# A nanobody on the helical face of RusA

The surface covered by this nanobody was mostly helical, a stretch of aromatic and aliphatic side chains with charged residues among them and loops alongside. It belongs to RusA, a prophage-encoded Holliday junction resolvase from Carboxydocella. All the structures and binding effects described here were predicted by computation, and none was measured in the laboratory.

Target sequence: MSCGKEVFEFVVPGRPVPAVRMTQRGKFVKERAQQYLAYKEAVAWYAVRAGVRRINGPVAVEIIIHLADKKAGDWDNYGKAITDALNKVAYKDDRQIVDGRVIKRLCDKGEERAEVRIWKVEEVEQCG

Starting nanobody: EVQLVESGGGLVQAGGSLRLSCVASGITVSTSSLAWYRQPPGNERDWVATIAPYVELYADSVKGRFTVSRDNAKNTLYLQMNSLEPEDTATYYCWDLDSRIWGQGTLVTVSS

Here is the predicted structure of the unmutated complex.
């Protein structure tokens, strides 16, 4: 059996941090910016530790966000934090992502994490 | 061109301390994501610690004993290793995330 996709997968421990958005006035809270930047640095490192390599061409991503409370932010901002962090790690640019899925799930305190799967999209690959 | 040069390895008694240095060129340590790895004899390279502008991360096996730091004026990354154990014996490498460049390594031997 030689047919299959190489799937990179890894876990980012700790409470996921959503991408920081500008307010109506364009202001940016310094503390939230630092939390966001630190989270992106952690995501990049856990990806590298898991052996994630840069993919050339179109990419698919699946992200499962585990949060212990119902006050969590929008699902797409959690996805954006991770996909931005993986620029130059899993791909040159997140524009390579042609298929993305972000799922929010409720979890117990202490089990907060992000689970990430990344793979190359192959339209012409055939098994057989 | 990115270059990383480790130094400070040697023979040390269990319970002792040692500080490793990694001098960088071609990158700016203060704004880089850098790591220490180690390769025990006959084993794979294992992650030890990471320092980046906003985060420091440690492997569970070294947490509380090892401290990563940097000296921006010297463009140098450090690994302070305390309470050394024989299982800490390894060749230690520094590594830059963006360039994916490894240093050549420095050998640490911890004798009982």
């Amino acid at each position: 059996m030689s047919c299959g996709k190489e799937v990179f997968e890894f876990v980012v421990p700790g409470r996921p941090v959503p991408a920081v958005r500008m307010t109506q006035r364009g202001k940016f809270v310094k503390e939230r910016a630092q939390q966001y930047l630190a989270y992106k640095e952690a995501v990049a490192w856990y990806a590298v530790r898991a052996g994630v390599r840069r993919i050339n061409g179109p990419v698919a991503v699946e992200i499962i966000i585990h949060l212990a409370d119902k006050k969590a932010g929008d699902w797409d901002n959690y996805g954006k934090a991770i996909t931005d962090a993986l620029n130059k790690v899993a791909y040159k640019d997140d524009r390579q992502i042609v298929d993305g899925r972000v799922i929010k799930r409720l979890c117990d305190k202490g089990e907060e994490r992000a689970e990430v799967r990344i793979w190359k999209v192959e339209e012409v690959e055939q098994c057989g | 061109e990115v270059q990383l040069v480790e130094s400070g390895g040697g023979l040390v008694q269990a319970g002792g301390s040692l500080r490793l240095s990694c001098v960088a060129s071609g990158i700016t340590v203060s704004t880089s994501s850098l790591a220490w790895y180690r390769q025990p004899p006959g084993n794979e390279r294992d992650w030890v610690a990471t320092i980046a502008p906003y985060v420091e991360l440690y492997a569970d096996s070294v947490k509380g004993r090892f401290t990563v730091s940097r000296d921006n004026a010297k463009n140098t990354l450090y690994l302070q290793m305390n309470s050394l154990e024989p299982e800490d014996t390894a060749t230690y490498y520094c590594w830059d995330l963006d360039s994916r460049i490894w240093g050549q390594g420095t050998l640490v031997t911890v004798s009982s």

Residues are numbered sequentially along each chain, without an antibody numbering scheme. In the starting model, the binder's A35, Y37, T50, L57, W95 and L97 gathered around the target's W45. The binder's A52, Y54 and V55, all in CDR2, met the target's E41, while its framework residue W47 lay against the target's R49. Each mutant was made from the best design so far and compared with it.

## 1. A35Y

For the A35Y mutant, predicted affinity fell sharply relative to the starting design. The binder's A35, in CDR1, had rested its methyl group on the target's W45. With tyrosine there, the model could not place the binder reliably. Probably the ring needed more room than the site offered, and alanine was kept.

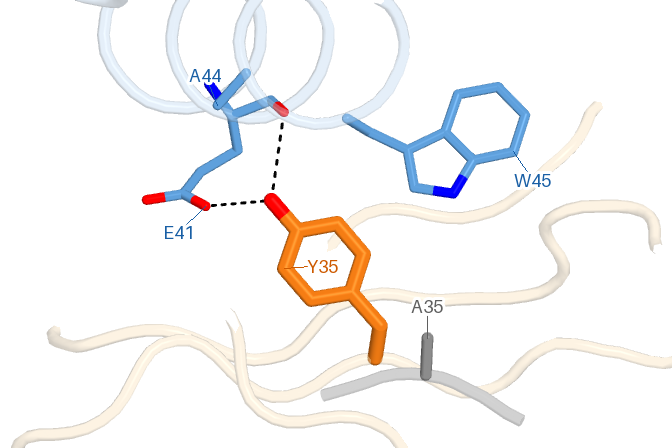
A35Y near the target's E41, A44 and W45, with the old side chain gray, the new one orange and target residues blue. In every panel, a dashed line is a polar contact in that particular model; a bond that most other predictions lack is treated as absent in the text.

## 2. T50S

With T50S, the binder was expected to bind about as well as before. Threonine at this CDR2 position touched the target's W45, and so did serine. The methyl group that distinguishes them apparently contributed little, and the mutation was not carried forward.

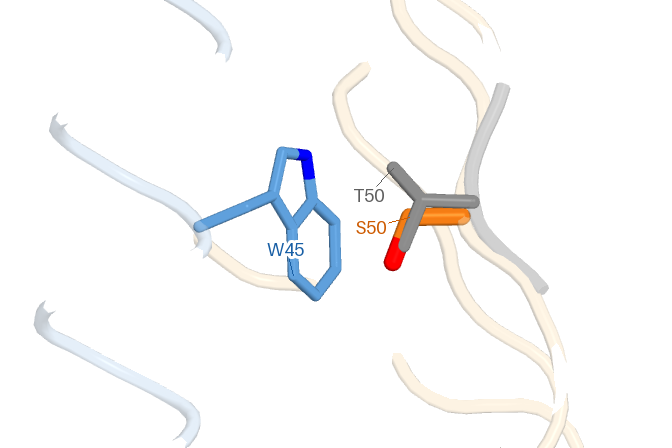
T50S beside the target's W45.

## 3. R100W

Relative to the starting design, R100W made the nanobody a poorer predicted binder. The binder's R100, in CDR3, sat near the target's R53, an unpromising pairing of positive charges. Tryptophan removed that pairing but only grazed the target's V52, R54, K88 and V89, and the binder's L97 lost its contact with the target's V48. The large ring seems to have found too little surface to make up for that disturbance, so arginine stayed.

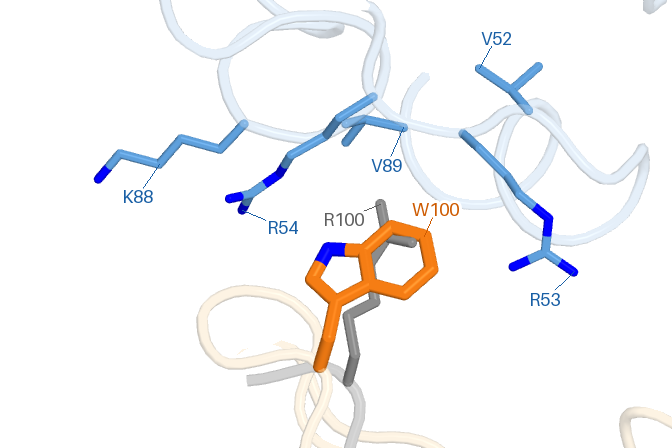
R100W with the target's V52, R53, R54, K88 and V89.

## 4. A35M

The modelled interaction of the A35M mutant was far weaker than that of the starting design. Alanine's contact with the target's W45 gave way to a complex with no dependable geometry. Methionine is flexible and often suits an aromatic neighbour, so its rejection, together with that of tyrosine, suggested a limit on size.

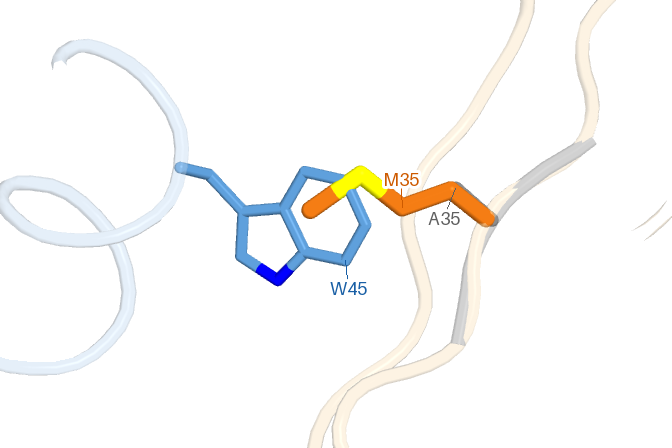
A35M laid onto the earlier design's pose, beside the target's W45.

## 5. Y54P

After Y54P, the predicted interface was much less stable. The binder's Y54 had spread across the target's Q34, L37, A38 and E41, and its backbone hydrogen-bonded to E41. The mutant had no well-defined binding mode and was dropped. Proline removes the aromatic ring and the backbone NH, and here it also followed another proline, P53, so lost packing, lost hydrogen bonding or a distorted CDR2 could each have been responsible.

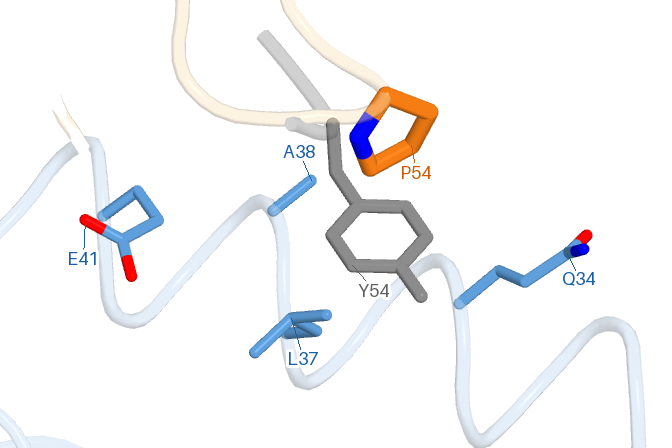
Y54P with the target's Q34, L37, A38 and E41.

## 6. L57F

In this model, L57F left the binder better at binding the target. Leucine at this CDR2 position had contacted the target's W45 and Y46, and phenylalanine kept both while also reaching A42. A broad, nonpolar ring plausibly filled this aromatic corner more completely, even though the binder's W95 no longer touched W45. The L57F mutant became the best design so far.

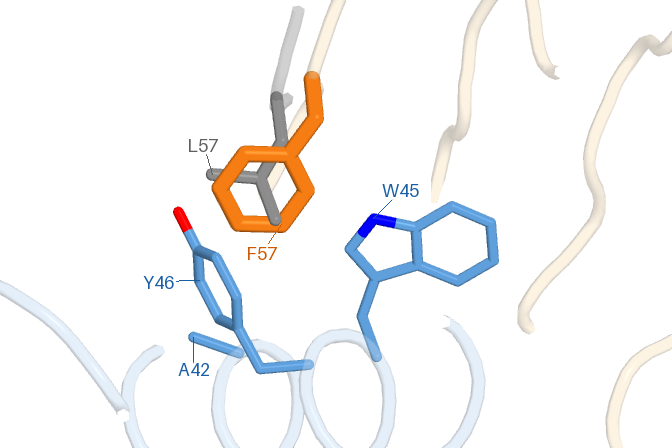
L57F with the target's A42, W45 and Y46.

## 7. A52V

For A52V, computed affinity dropped far below that of the L57F design. The binder's A52, in CDR2, sat against the target's E41, and with valine no convincing complex emerged. A side chain that branches so near the backbone may have crowded the loop's approach to the helix. Alanine was retained.

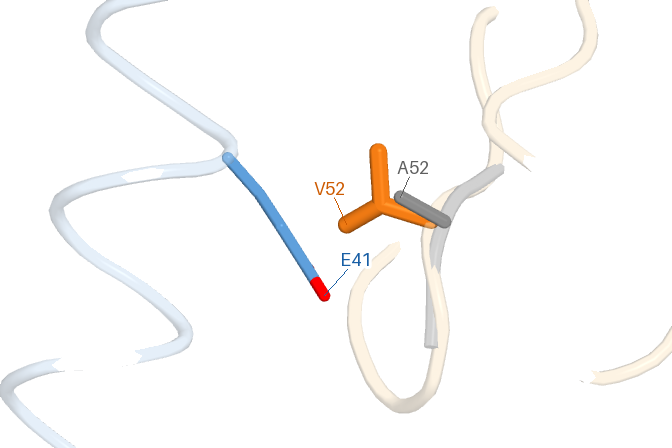
A52V laid onto the earlier design's pose, next to the target's E41.

## 8. F57D

With F57D, the binder was predicted to bind much less avidly. Phenylalanine had covered the target's A42, W45 and Y46, whereas the aspartate mutant could not be positioned with any certainty. A short carboxylate offers little nonpolar surface and is costly to remove from water, which probably explains the loss. The mutation was discarded.

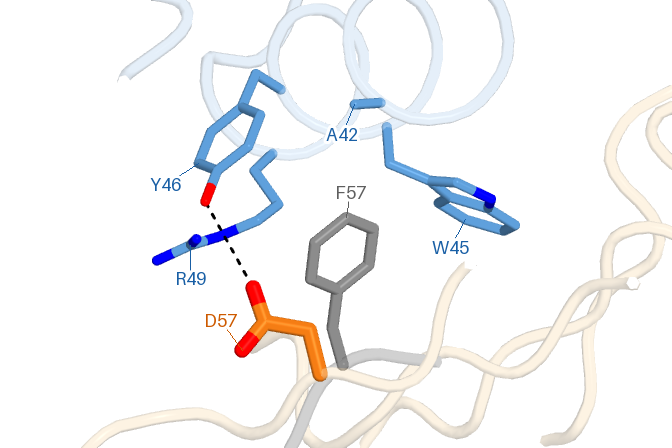
F57D with the target's A42, W45, Y46 and R49.

## 9. F57Y

Compared with the best design so far, F57Y gave a far poorer predicted binder. Adding just a hydroxyl to the ring that lay on the target's A42, W45 and Y46 left the binding orientation unresolved. Aromatic character alone was therefore not enough. The hydroxyl may have lacked space or a hydrogen-bonding partner, and phenylalanine stayed.

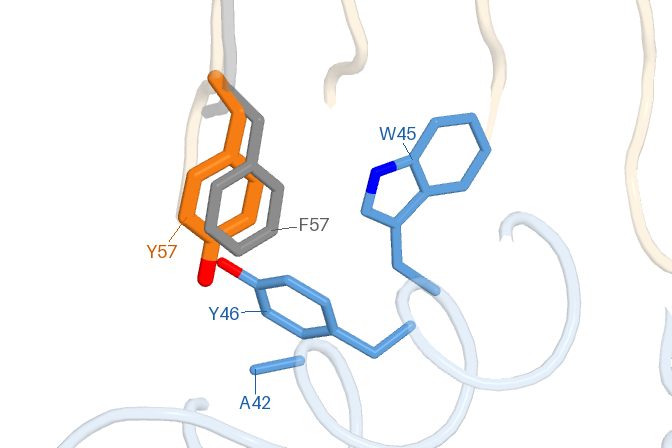
F57Y laid onto the earlier design's pose, with the target's A42, W45 and Y46.

## 10. Y54H

The modelled interaction of the Y54H mutant gained strength over the best design so far. Histidine no longer reached the target's Q34, but it kept the packing on L37, A38 and E41 and the backbone hydrogen bond to E41, and it added a side-chain hydrogen bond to that glutamate. An imidazole can both cover a surface and donate to a carboxylate, which probably suited this spot.

Elsewhere, the binder's V55 lost its contact with the target's A38 and its backbone hydrogen bond to E41, while the binder's R100 came to rest on the target's V48. Y54H was carried forward with L57F.

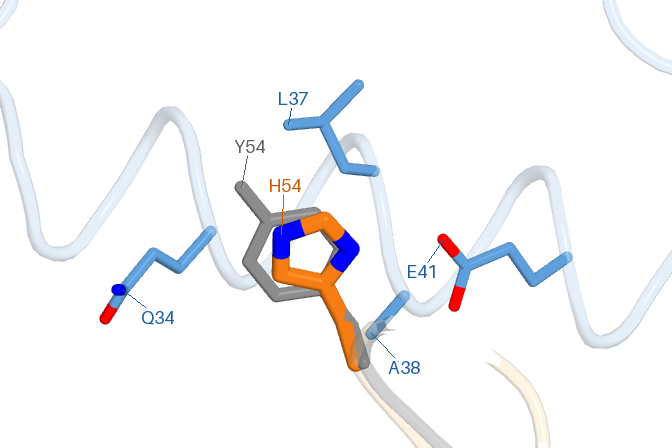
Y54H with the target's Q34, L37, A38 and E41.

## 11. W95V

The interface after W95V was predicted to be far less stable. The binder's W95, at the base of CDR3, had originally touched the target's W45 and V48, although the W45 contact had lapsed with L57F. The valine mutant yielded no trustworthy arrangement of the two proteins. Removing the indole may have left a cavity near V48 or deprived CDR3 of support, and tryptophan was kept.

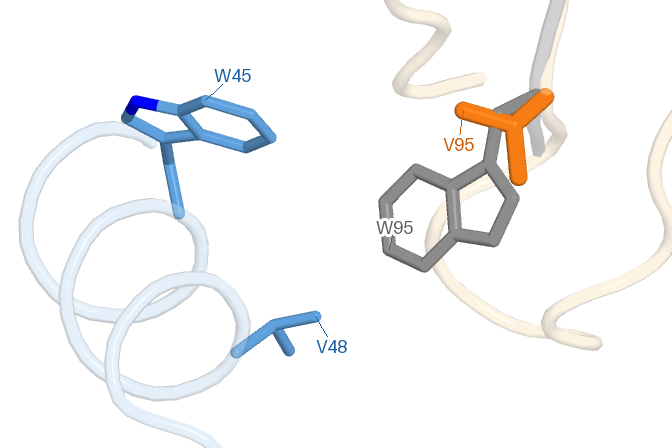
W95V laid onto the earlier design's pose, with the target's W45 and V48.

## 12. F57R

In the model, F57R left the binder much worse at binding the target. The phenyl ring's fit against the target's A42, W45 and Y46 was replaced by an uncertain placement of the whole nanobody. Arginine can stack on aromatic rings, but like aspartate and tyrosine it brought a polar group to a site that seemed to want pure hydrocarbon. It was not adopted.

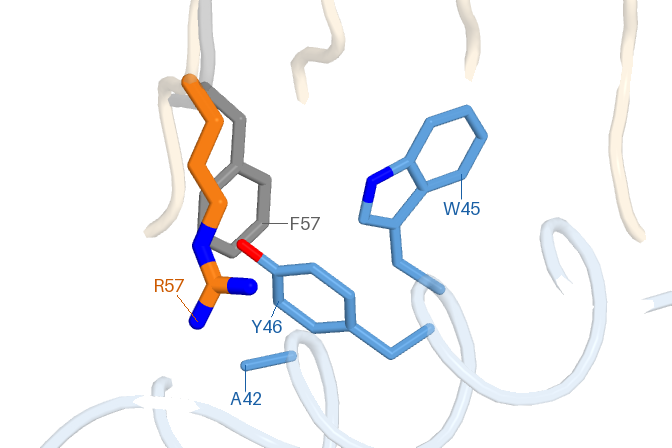
F57R laid onto the earlier design's pose, with the target's A42, W45 and Y46.

## 13. H54V

For the H54V mutant, predicted affinity fell relative to the best design so far. Valine still touched the target's A38 and E41 and kept the backbone hydrogen bond, but it lost L37 and the side-chain hydrogen bond to E41. The binder's V55 regained its A38 contact and its backbone bond to E41, while L97 came off the target's W45 and R100 off V48. Valine apparently held the loop in place without matching the ring's reach or polarity, so histidine remained.

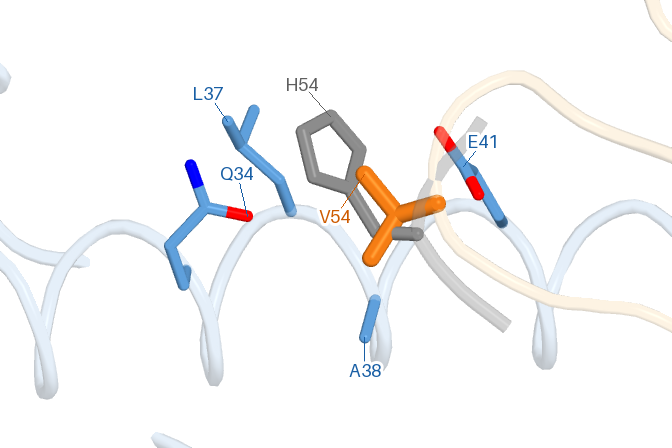
H54V with the target's Q34, L37, A38 and E41.

## 14. D98Y

With D98Y, the binder was expected to bind more avidly. The binder's D98, in CDR3, had made no consistent contact, whereas tyrosine lay against K88 and V89 in a target loop. Its ring could plausibly cover both the valine and the aliphatic part of the lysine, extending the interface beyond the helical face.

The binder's R100 also exchanged its contact with the target's V48 for a hydrogen bond to the backbone of V89, and the binder's V55 returned to the target's A38. These shifts may have contributed too. D98Y joined L57F and Y54H in the best design so far.

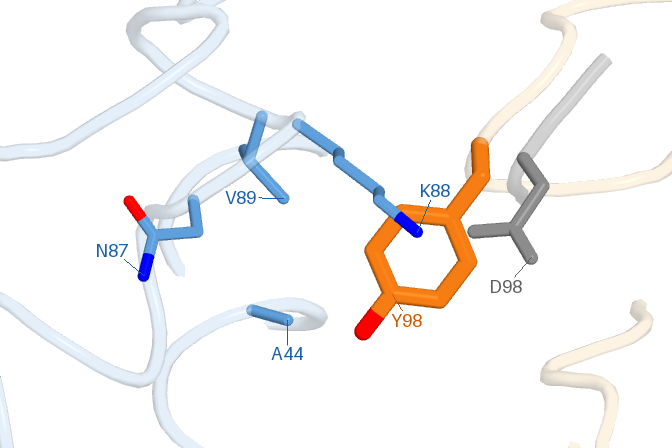
D98Y with the target's A44, N87, K88 and V89.

## 15. F57L

Relative to that design, the reversion F57L made the nanobody a poorer predicted binder. Leucine touched only the target's W45, giving up A42 and Y46. The binder's Y37 and W95 regained contact with W45, but evidently did not compensate. Phenylalanine was kept, having now been favored over leucine in two backgrounds.

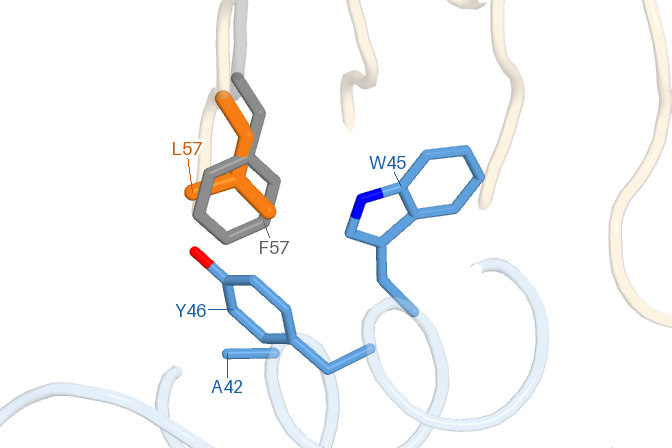
F57L with the target's A42, W45 and Y46.

## 16. H54G

The computed interaction of the H54G mutant was far weaker than that of the best design so far. Glycine removed the side chain that lay on the target's L37, A38 and E41 and hydrogen-bonded to E41, and the model no longer settled on a binding mode. Since glycine retains a backbone NH, that group alone was apparently insufficient, and extra loop flexibility may have added to the loss. Histidine stayed.

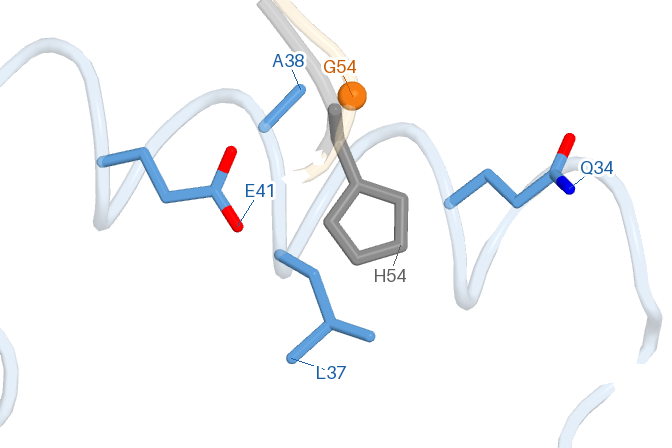
H54G laid onto the earlier design's pose, with the target's Q34, L37, A38 and E41.

## 17. A52D

After A52D, the predicted interface was much less stable. Where the binder's alanine had touched the target's E41, aspartate left the complex poorly defined. Repulsion between the carboxylates was a plausible cause, but neutral valine had fared badly too, so lack of room was the simpler common explanation. The mutation was set aside.

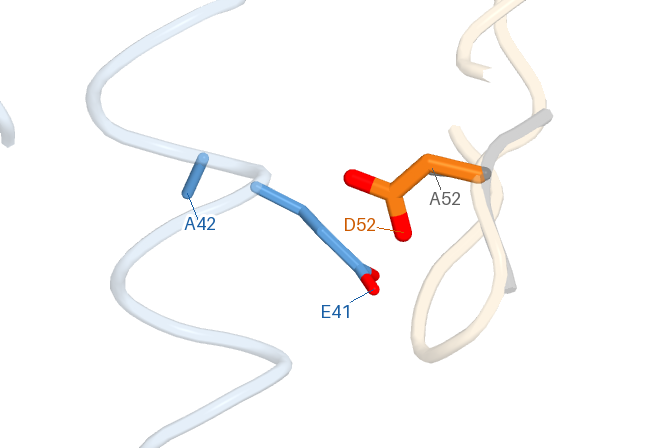
A52D laid onto the earlier design's pose, with the target's E41 and A42.

## 18. Y98F

In this model, Y98F left the binder about as good at binding the target as before. Phenylalanine lay on the target's K88 and V89, as tyrosine had, suggesting that the ring did the work and the hydroxyl was dispensable. With no clear gain, tyrosine was retained.

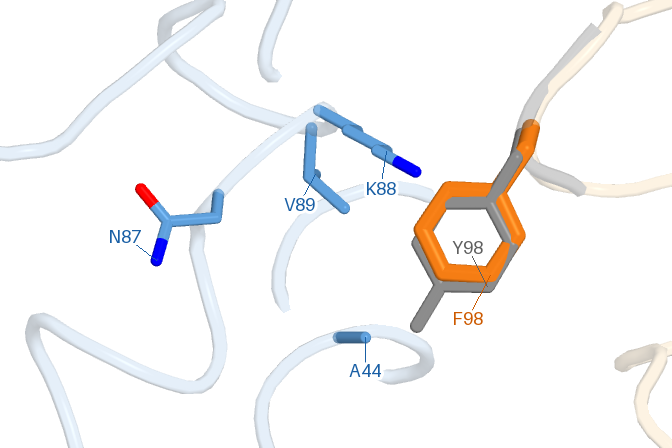
Y98F with the target's A44, N87, K88 and V89.

## The best design

The best design overall was Y54H+L57F+D98Y. It was predicted to bind far better than the starting nanobody, and its interface was modelled with confidence.

Final nanobody: EVQLVESGGGLVQAGGSLRLSCVASGITVSTSSLAWYRQPPGNERDWVATIAPHVEFYADSVKGRFTVSRDNAKNTLYLQMNSLEPEDTATYYCWDLYSRIWGQGTLVTVSS

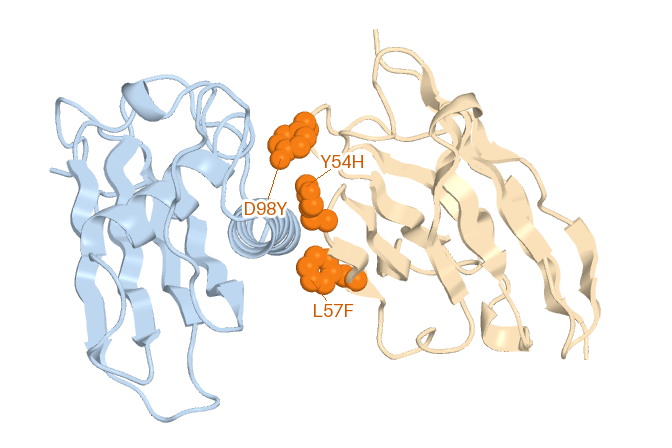
The whole final complex, with the target pale blue, the binder pale orange and the side chains that differ from the start as orange spheres.

## What this target wants from a binder

The predictions favored a close, largely nonpolar fit around the target's W45, supplied by the binder's A35, W47, T50, F57 and L97, with W95 covering the neighbouring V48. Position 57 did best with phenylalanine. Leucine was weaker, and tyrosine, aspartate and arginine were strongly disfavored. Position 95 needed more than valine, while position 50 accepted serine as readily as threonine.

At the target's E41, the models favored histidine at binder position 54, where it both packed and hydrogen-bonded. Tyrosine and valine were less effective, and proline and glycine much less so. At the edge of the interface, either tyrosine or phenylalanine at binder position 98 usefully covered the target's K88 and V89. Arginine at binder position 100 was preferred to tryptophan despite the nearby target R53, and in the final model it hydrogen-bonded to the backbone of the target's V52 and V89.

Above all, the predictions argued against enlarging the alanines at binder positions 35 and 52, placing a polar group at 57, or stripping away the side-chain packing at 54 and 95.